Nanobody replacements against a Chryseobacterium Aha1-like protein

A lysine on one of the target's strands is the landmark of this site, with three residues of the starting nanobody hydrogen bonding to it. The target is an Activator of Hsp90 ATPase homolog 1-like protein from Chryseobacterium, possibly a single domain of it. All structures and binding effects here are computed rather than measured.

Target sequence: METIKSEVMLLAPLKRVWDCFADPKHISKWFFATHSYKVPKAVNDLREGGKFNYTMEAKDGSFGYQFSGTIQELRDLEKILSRLDDGRSVEFHFVKIDDGTTKFTMLFEPETKNTRETQKRFWDVVLNNFEKYVEKQK

Starting nanobody: QWQLVESGGGLVQAGGSLRLSCTASGFTFDEFTMGWYRQTAGNEREWVAFILNGGSTRYADSVKGRFTISRDNAKNTVYLQMNSLKPEDTAVYYCAAIGLDSDGLSWGQGTPVTVSS

Structure prediction before any mutation:
Amino acid sequence: METIKSEVMLLAPLKRVWDCFADPKHISKWFFATHSYKVPKAVNDLREGGKFNYTMEAKDGSFGYQFSGTIQELRDLEKILSRLDDGRSVEFHFVKIDDGTTKFTMLFEPETKNTRETQKRFWDVVLNNFEKYVEKQK
Amino acid sequence: QWQLVESGGGLVQAGGSLRLSCTASGFTFDEFTMGWYRQTAGNEREWVAFILNGGSTRYADSVKGRFTISRDNAKNTVYLQMNSLKPEDTAVYYCAAIGLDSDGLSWGQGTPVTVSS
Repeated sequence: METIKSEVMLLAPLKRVWDCFADPKHISKWFFATHSYKVPKAVNDLREGGKFNYTMEAKDGSFGYQFSGTIQELRDLEKILSRLDDGRSVEFHFVKIDDGTTKFTMLFEPETKNTRETQKRFWDVVLNNFEKYVEKQK
Repeated sequence: QWQLVESGGGLVQAGGSLRLSCTASGFTFDEFTMGWYRQTAGNEREWVAFILNGGSTRYADSVKGRFTISRDNAKNTVYLQMNSLKPEDTAVYYCAAIGLDSDGLSWGQGTPVTVSS
């Protein structure tokens, strides 16, 4: 199945982008589709074989979503390759462009419950939140 | 090796416009993030604009509202439309292609732009 790509260019050093991506304290602040959601759980055991579990819930209680799985390959400051609990693959790639600019890319196998366009839009929003969050950190 | 070739630079009066082009050969253009950097003598290259393969754009504060980056994947070409040019925009402008890892970062030879007062 052709993967879906969502990516952002961040005006931030590679180390900061990586740390904001991987640390549950940061994840809980950027991992949501809209400001109508909250993130009650963020767990990330950052090692090969480690498990991650990020949840988001609509503040009005109407919806919930869980992003969870196992890290299969980890290269520090470069990439994280994971298997989601439903068997789909997801990849995160980090490229240093210069000392203050990083490209971040998410590639994932689409699920069958939603259209490719809907899934792309959802993750584009999440990554936009990530971009804004990271660029406000110091 | 694959190549990025910039064109469209030149001499222009302040307030004028130029359109830069960068054509790629030897690789799968539509999978890359494309960008423009610029460099003045004695300084490090600074980013100007990026365009992702899905079309999203970002601009440096110094050019926002005046410059527009666009791409034509069928022609393997990225453009930088530069309006309301100022003398401080004088630089050599470089095209960049950014892949999924650091080995996918490539630069063109540059095209000089001079903005006279």

Numbering is sequential along each chain, with no antibody scheme. Each candidate is built on and compared with the reference, meaning the best design so far.

1. In comparison to the reference, the binder carrying G99D shows a large predicted loss of affinity. Gly99, in CDR3, hydrogen bonds through its backbone to target Lys103, and with aspartate the binder cannot be placed reliably. There may be little room here for a side chain.

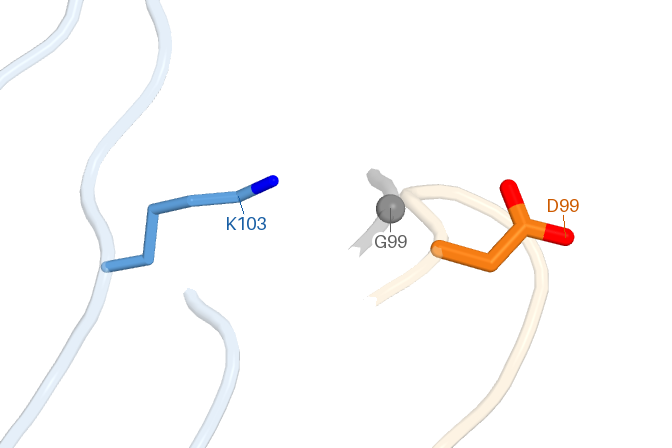
G99D beside target Lys103, with the old residue in gray, the new in orange and the target in blue. Only one of the repeated predictions is pictured each time, with dashes for its possible hydrogen bonds; the description keeps to bonds found in a majority of the models.

2. D101L is predicted to render the binder far less potent at binding the target. Asp101 of CDR3 only grazes target Val95, yet the leucine candidate has no dependable pose. So faint a contact does not explain the loss.

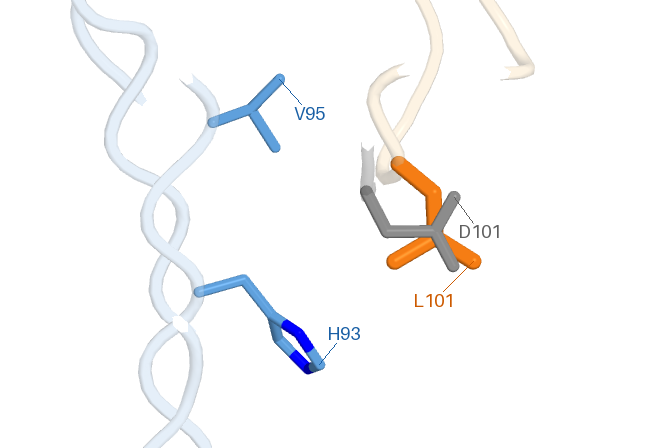
D101L with target His93 and Val95.

3. Put simply, T33Y with L52K is expected to make this binder stick much less tightly. Thr33 in CDR1 hydrogen bonds to target Glu7 and Lys103, while Leu52 in CDR2 rests against target Glu7 and Met9. The new complex is uncertain, and although tyrosine may crowd the site, neither replacement can be blamed alone.

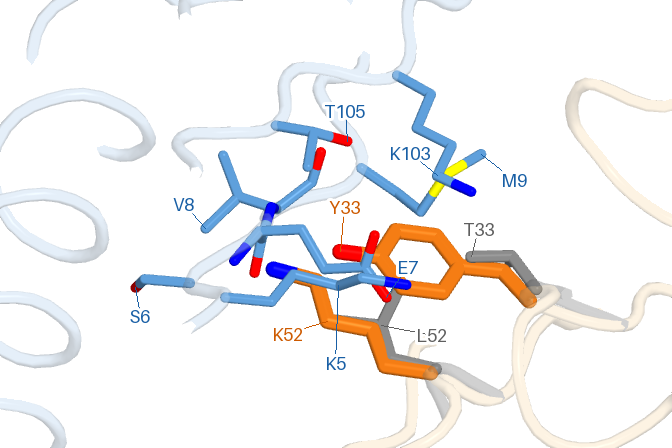
T33Y and L52K laid onto the reference pose, with target residues including Glu7, Met9 and Lys103.

4. N53T, placed in the reference, gives a large favorable shift in predicted binding. Asn53 in CDR2 merely brushes target Lys5 and Glu7, whereas threonine packs against Glu7 and hydrogen bonds to it, including through the backbone. Its branched side chain probably holds the hydroxyl in a useful position. Binder Thr33 loses its packing with target Met9, but N53T is carried forward.

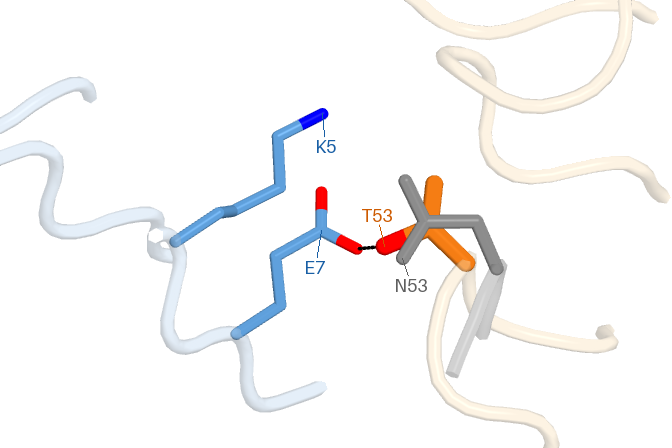
N53T with target Lys5 and Glu7.

5. Compared with the reference, the binder carrying R58K and D101T shows a predicted gain in affinity. In CDR2, Lys58 keeps arginine's salt bridges to target Glu131 and Glu135 and its bond to the target Met9 backbone, though it stops packing against Met9. Binder Thr101 only skims target His93 and Val95. Among other shifts, binder Thr33 regains target Met9, and binder Glu31 loses its backbone bond to target Lys5. The credit cannot be divided, and both replacements join the reference.

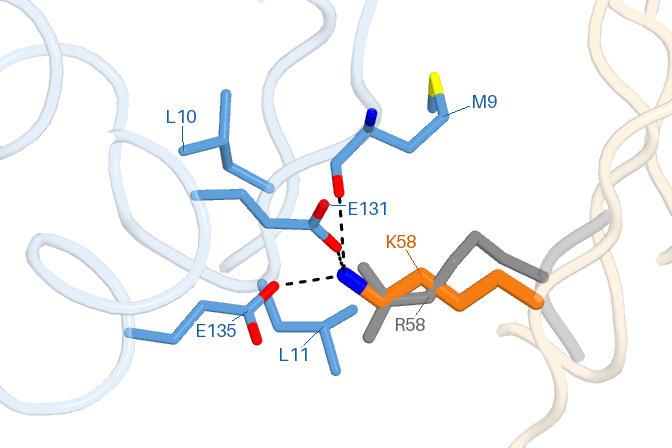
R58K with target Met9, Leu11, Glu131 and Glu135.

6. L52M with G99D is predicted to leave the binder less potent at binding. Binder Met52 packs against the same residues as leucine, but binder Asp99 lacks glycine's backbone bond to target Lys103. Binder Thr33 also loses its bond to that lysine, and framework Tyr37 its hold on target Ile97 and its bond to target Asp98. This points toward G99D without isolating it.

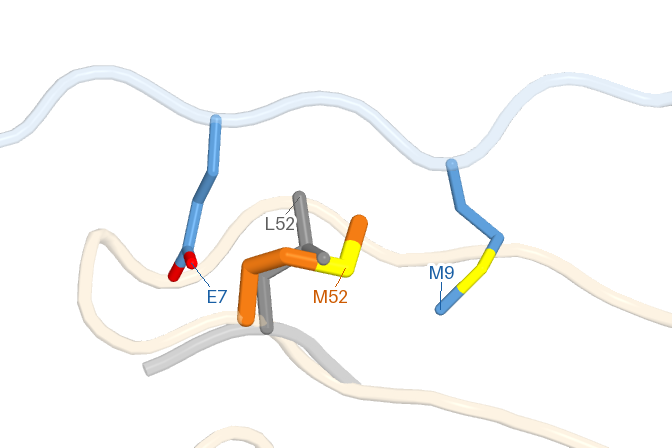
L52M with target Glu7 and Met9.

7. Put simply, G104E makes this binder stick more tightly in the prediction. Neither glycine nor glutamate at this CDR3 position has a lasting contact with the target, so the contacts leave the gain unexplained. G104E is kept in the reference.

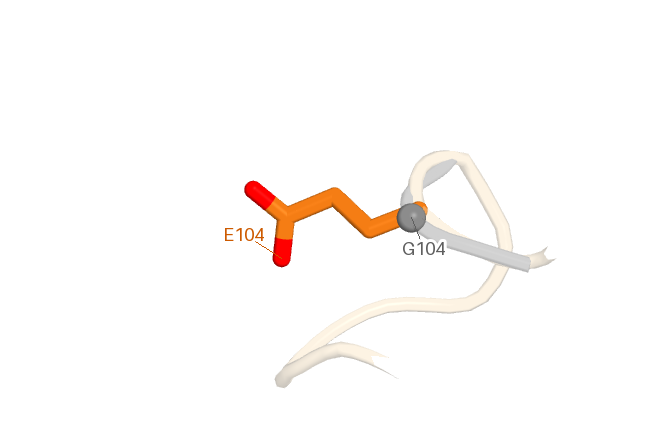
G104E, with no target residue near enough to draw.

8. L100G and S102M together shift predicted binding very unfavorably. In CDR3, Leu100 lies across target His93, Thr105 and Leu107, while Ser102 hardly reaches target Val95. The candidate finds no convincing placement. Removing leucine's nonpolar surface is a plausible cause, though methionine may contribute.

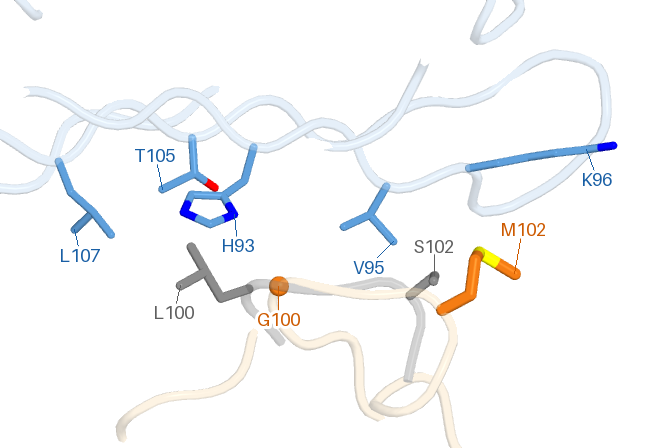
L100G and S102M with target His93, Val95, Thr105 and Leu107.

9. Against the reference, the binder carrying L105T shows a predicted loss of affinity. Leu105 of CDR3 packs against target Ile97, whereas threonine just grazes target Val95. Framework Trp107 and Tyr37 also lose contact with target Ile97 and Asp98, respectively. A shorter, more polar side chain seems to cover this hydrophobic patch less well.

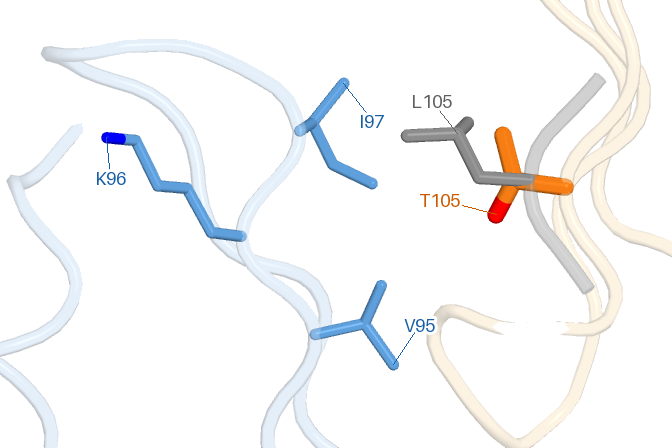
L105T with target Val95, Lys96 and Ile97.

10. K58W is expected to render the binder much less potent at binding. Tryptophan leans on target Met9 and Glu131, but gives up the Met9 backbone bond, the packing with target Leu11 and the salt bridges. A neutral ring apparently cannot stand in for a positive charge beside these glutamates.

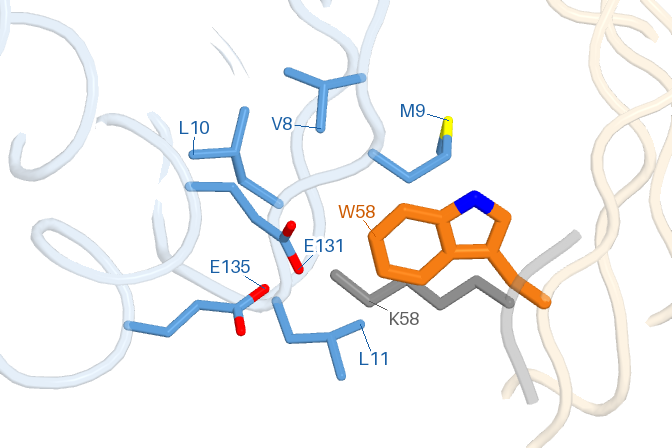
K58W with target Met9, Leu11, Glu131 and Glu135.

11. In short, F50V with I98W makes the modelled binder stick far less tightly. In CDR2, Val50 keeps phenylalanine's contact with target Met9 but no longer reaches target Thr101. In CDR3, Trp98 still meets target Ile97 but loses isoleucine's packing and backbone bond with target Lys103. Either size change could spoil the fit.

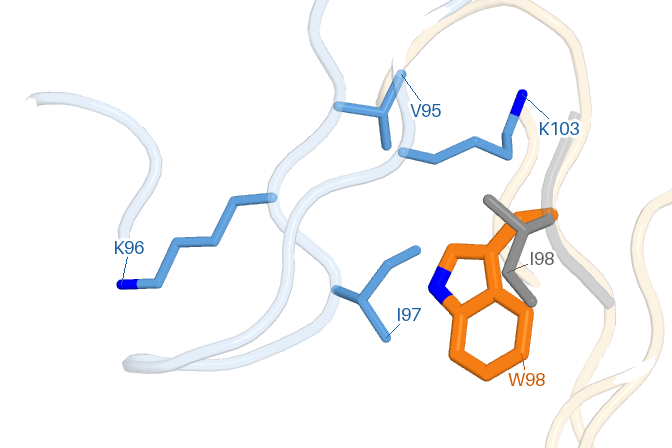
I98W with target Val95, Ile97 and Lys103.

12. T33R, placed in the reference, gives a large unfavorable shift in computed binding. Threonine bridges target Glu7 and Lys103 with hydrogen bonds, while the arginine candidate yields no trustworthy complex. Arginine is probably too long for this spot, and it would bring positive charge near the lysine.

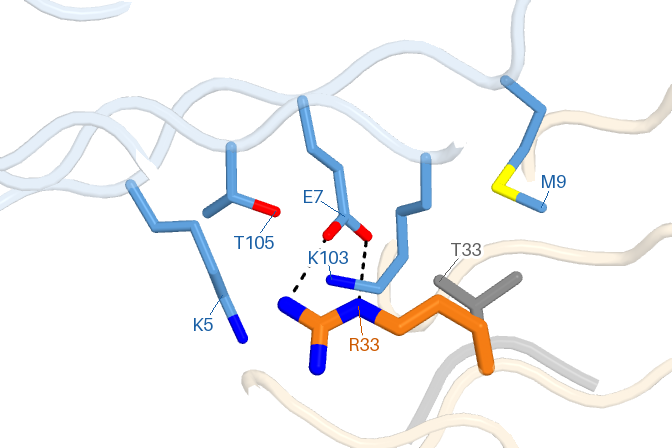
T33R with target Glu7, Met9 and Lys103.

13. In comparison to the reference, the binder carrying G99R shows a steep predicted drop in affinity. The backbone bond to target Lys103 survives, but binder Thr33 loses that lysine and binder Tyr37 loses target Ile97. As with aspartate, the trouble may be that a side chain here displaces its neighbors, whatever its charge.

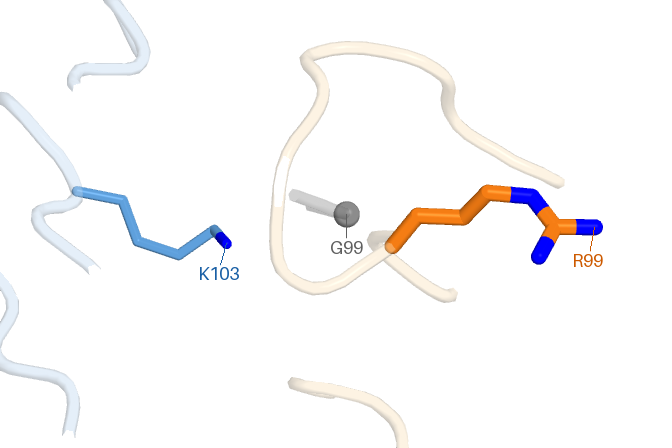
G99R with target Lys103.

14. T53N is predicted to make the binder far less potent at binding. Restoring asparagine trades threonine's hydrogen bonds to target Lys5 and Glu7 for glancing contacts. Binder Glu31 recovers its backbone bond to target Lys5, which evidently does not compensate. This agrees with candidate 4.

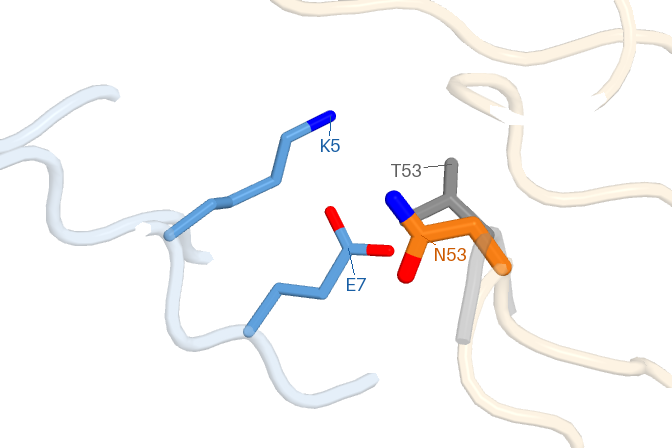
T53N with target Lys5 and Glu7.

15. Put simply, I98V with G99E is expected to make this binder stick much less tightly. Binder Val98 still packs against target Ile97 and Lys103, but both replaced positions lose their backbone bonds to the lysine, and binder Thr33 loses its bond too. The other Gly99 candidates make glutamate the likelier cause, although the effects are not separated.

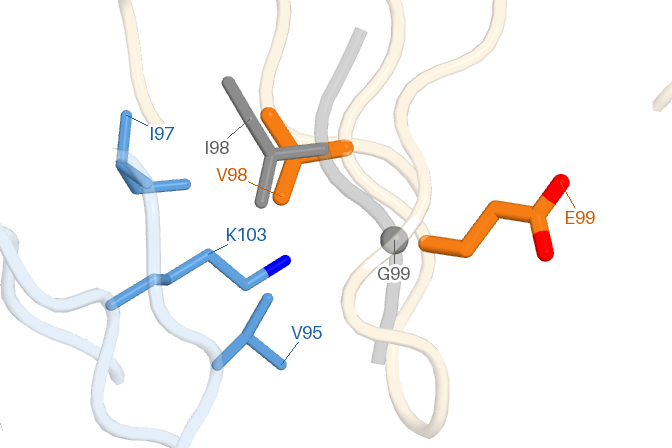
I98V and G99E with target Val95, Ile97 and Lys103.

16. F50M and G99E, placed in the reference, shift predicted binding sharply for the worse. Binder Phe50 covers target Met9 and Thr101, and binder Gly99 bonds to target Lys103. With both replaced, the pose is too uncertain to read contacts from, so methionine cannot be judged on its own.

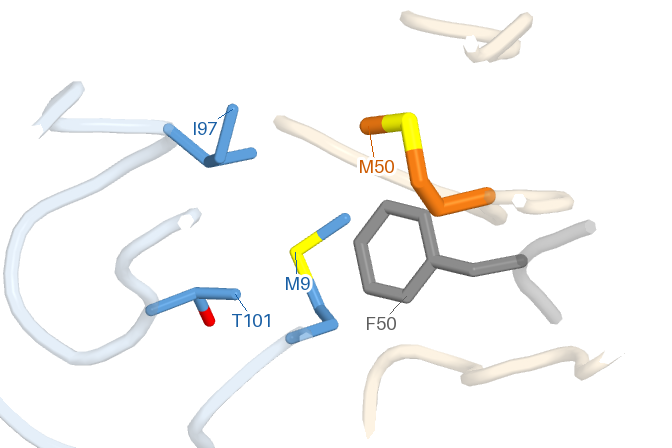
F50M with target Met9, Ile97 and Thr101.

17. Compared with the reference, the binder carrying E31D shows essentially no change in predicted affinity. Either acidic side chain at this CDR1 position only brushes target Lys5, so length probably matters little. The reference keeps Glu31.

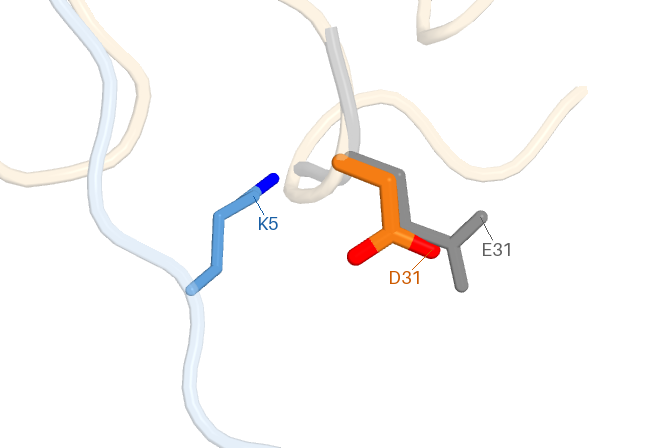
E31D with target Lys5.

The best design overall is candidate 7, which carries N53T, R58K, D101T and G104E. It is predicted to bind far better than the start, and its interface is modelled with confidence.

Final nanobody: QWQLVESGGGLVQAGGSLRLSCTASGFTFDEFTMGWYRQTAGNEREWVAFILTGGSTKYADSVKGRFTISRDNAKNTVYLQMNSLKPEDTAVYYCAAIGLTSDELSWGQGTPVTVSS

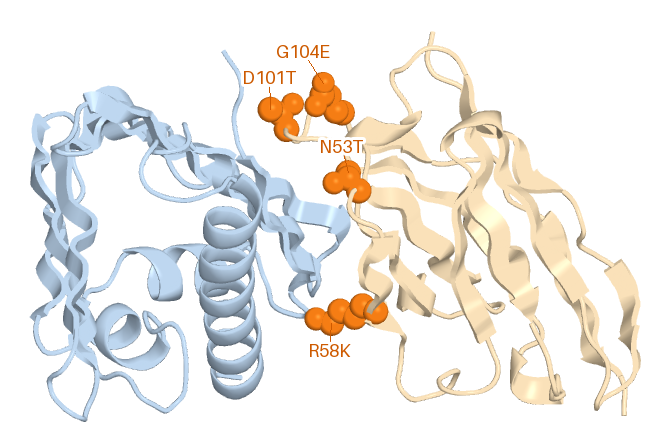
The whole final complex, with the target in pale blue, the binder in pale orange and side chains that differ from the start as orange spheres.

The predictions favor a binder that fits closely around target Lys103, using a small hydroxyl side chain at Thr33 and the backbones of Ile98 and Gly99. They also favor threonine at binder position 53, to bond with target Lys5 and Glu7, and a positive side chain at binder position 58, facing target Glu131 and Glu135. Binder Glu104 is favored for reasons the contacts do not show, while binder Thr101 is supported only together with Lys58.

Nonpolar packing surrounds these polar contacts. Binder Tyr37, Ile98, Leu105 and Trp107 gather around target Ile97, binder Phe50 and Leu52 cover target Met9, binder Trp47 meets target Leu11, and binder Leu100 spans target His93, Thr105 and Leu107. In the binder, the predictions argue against charged replacements for Gly99, bulk at 33, asparagine at 53, tryptophan at 58, leucine at 101 and a small polar residue at 105.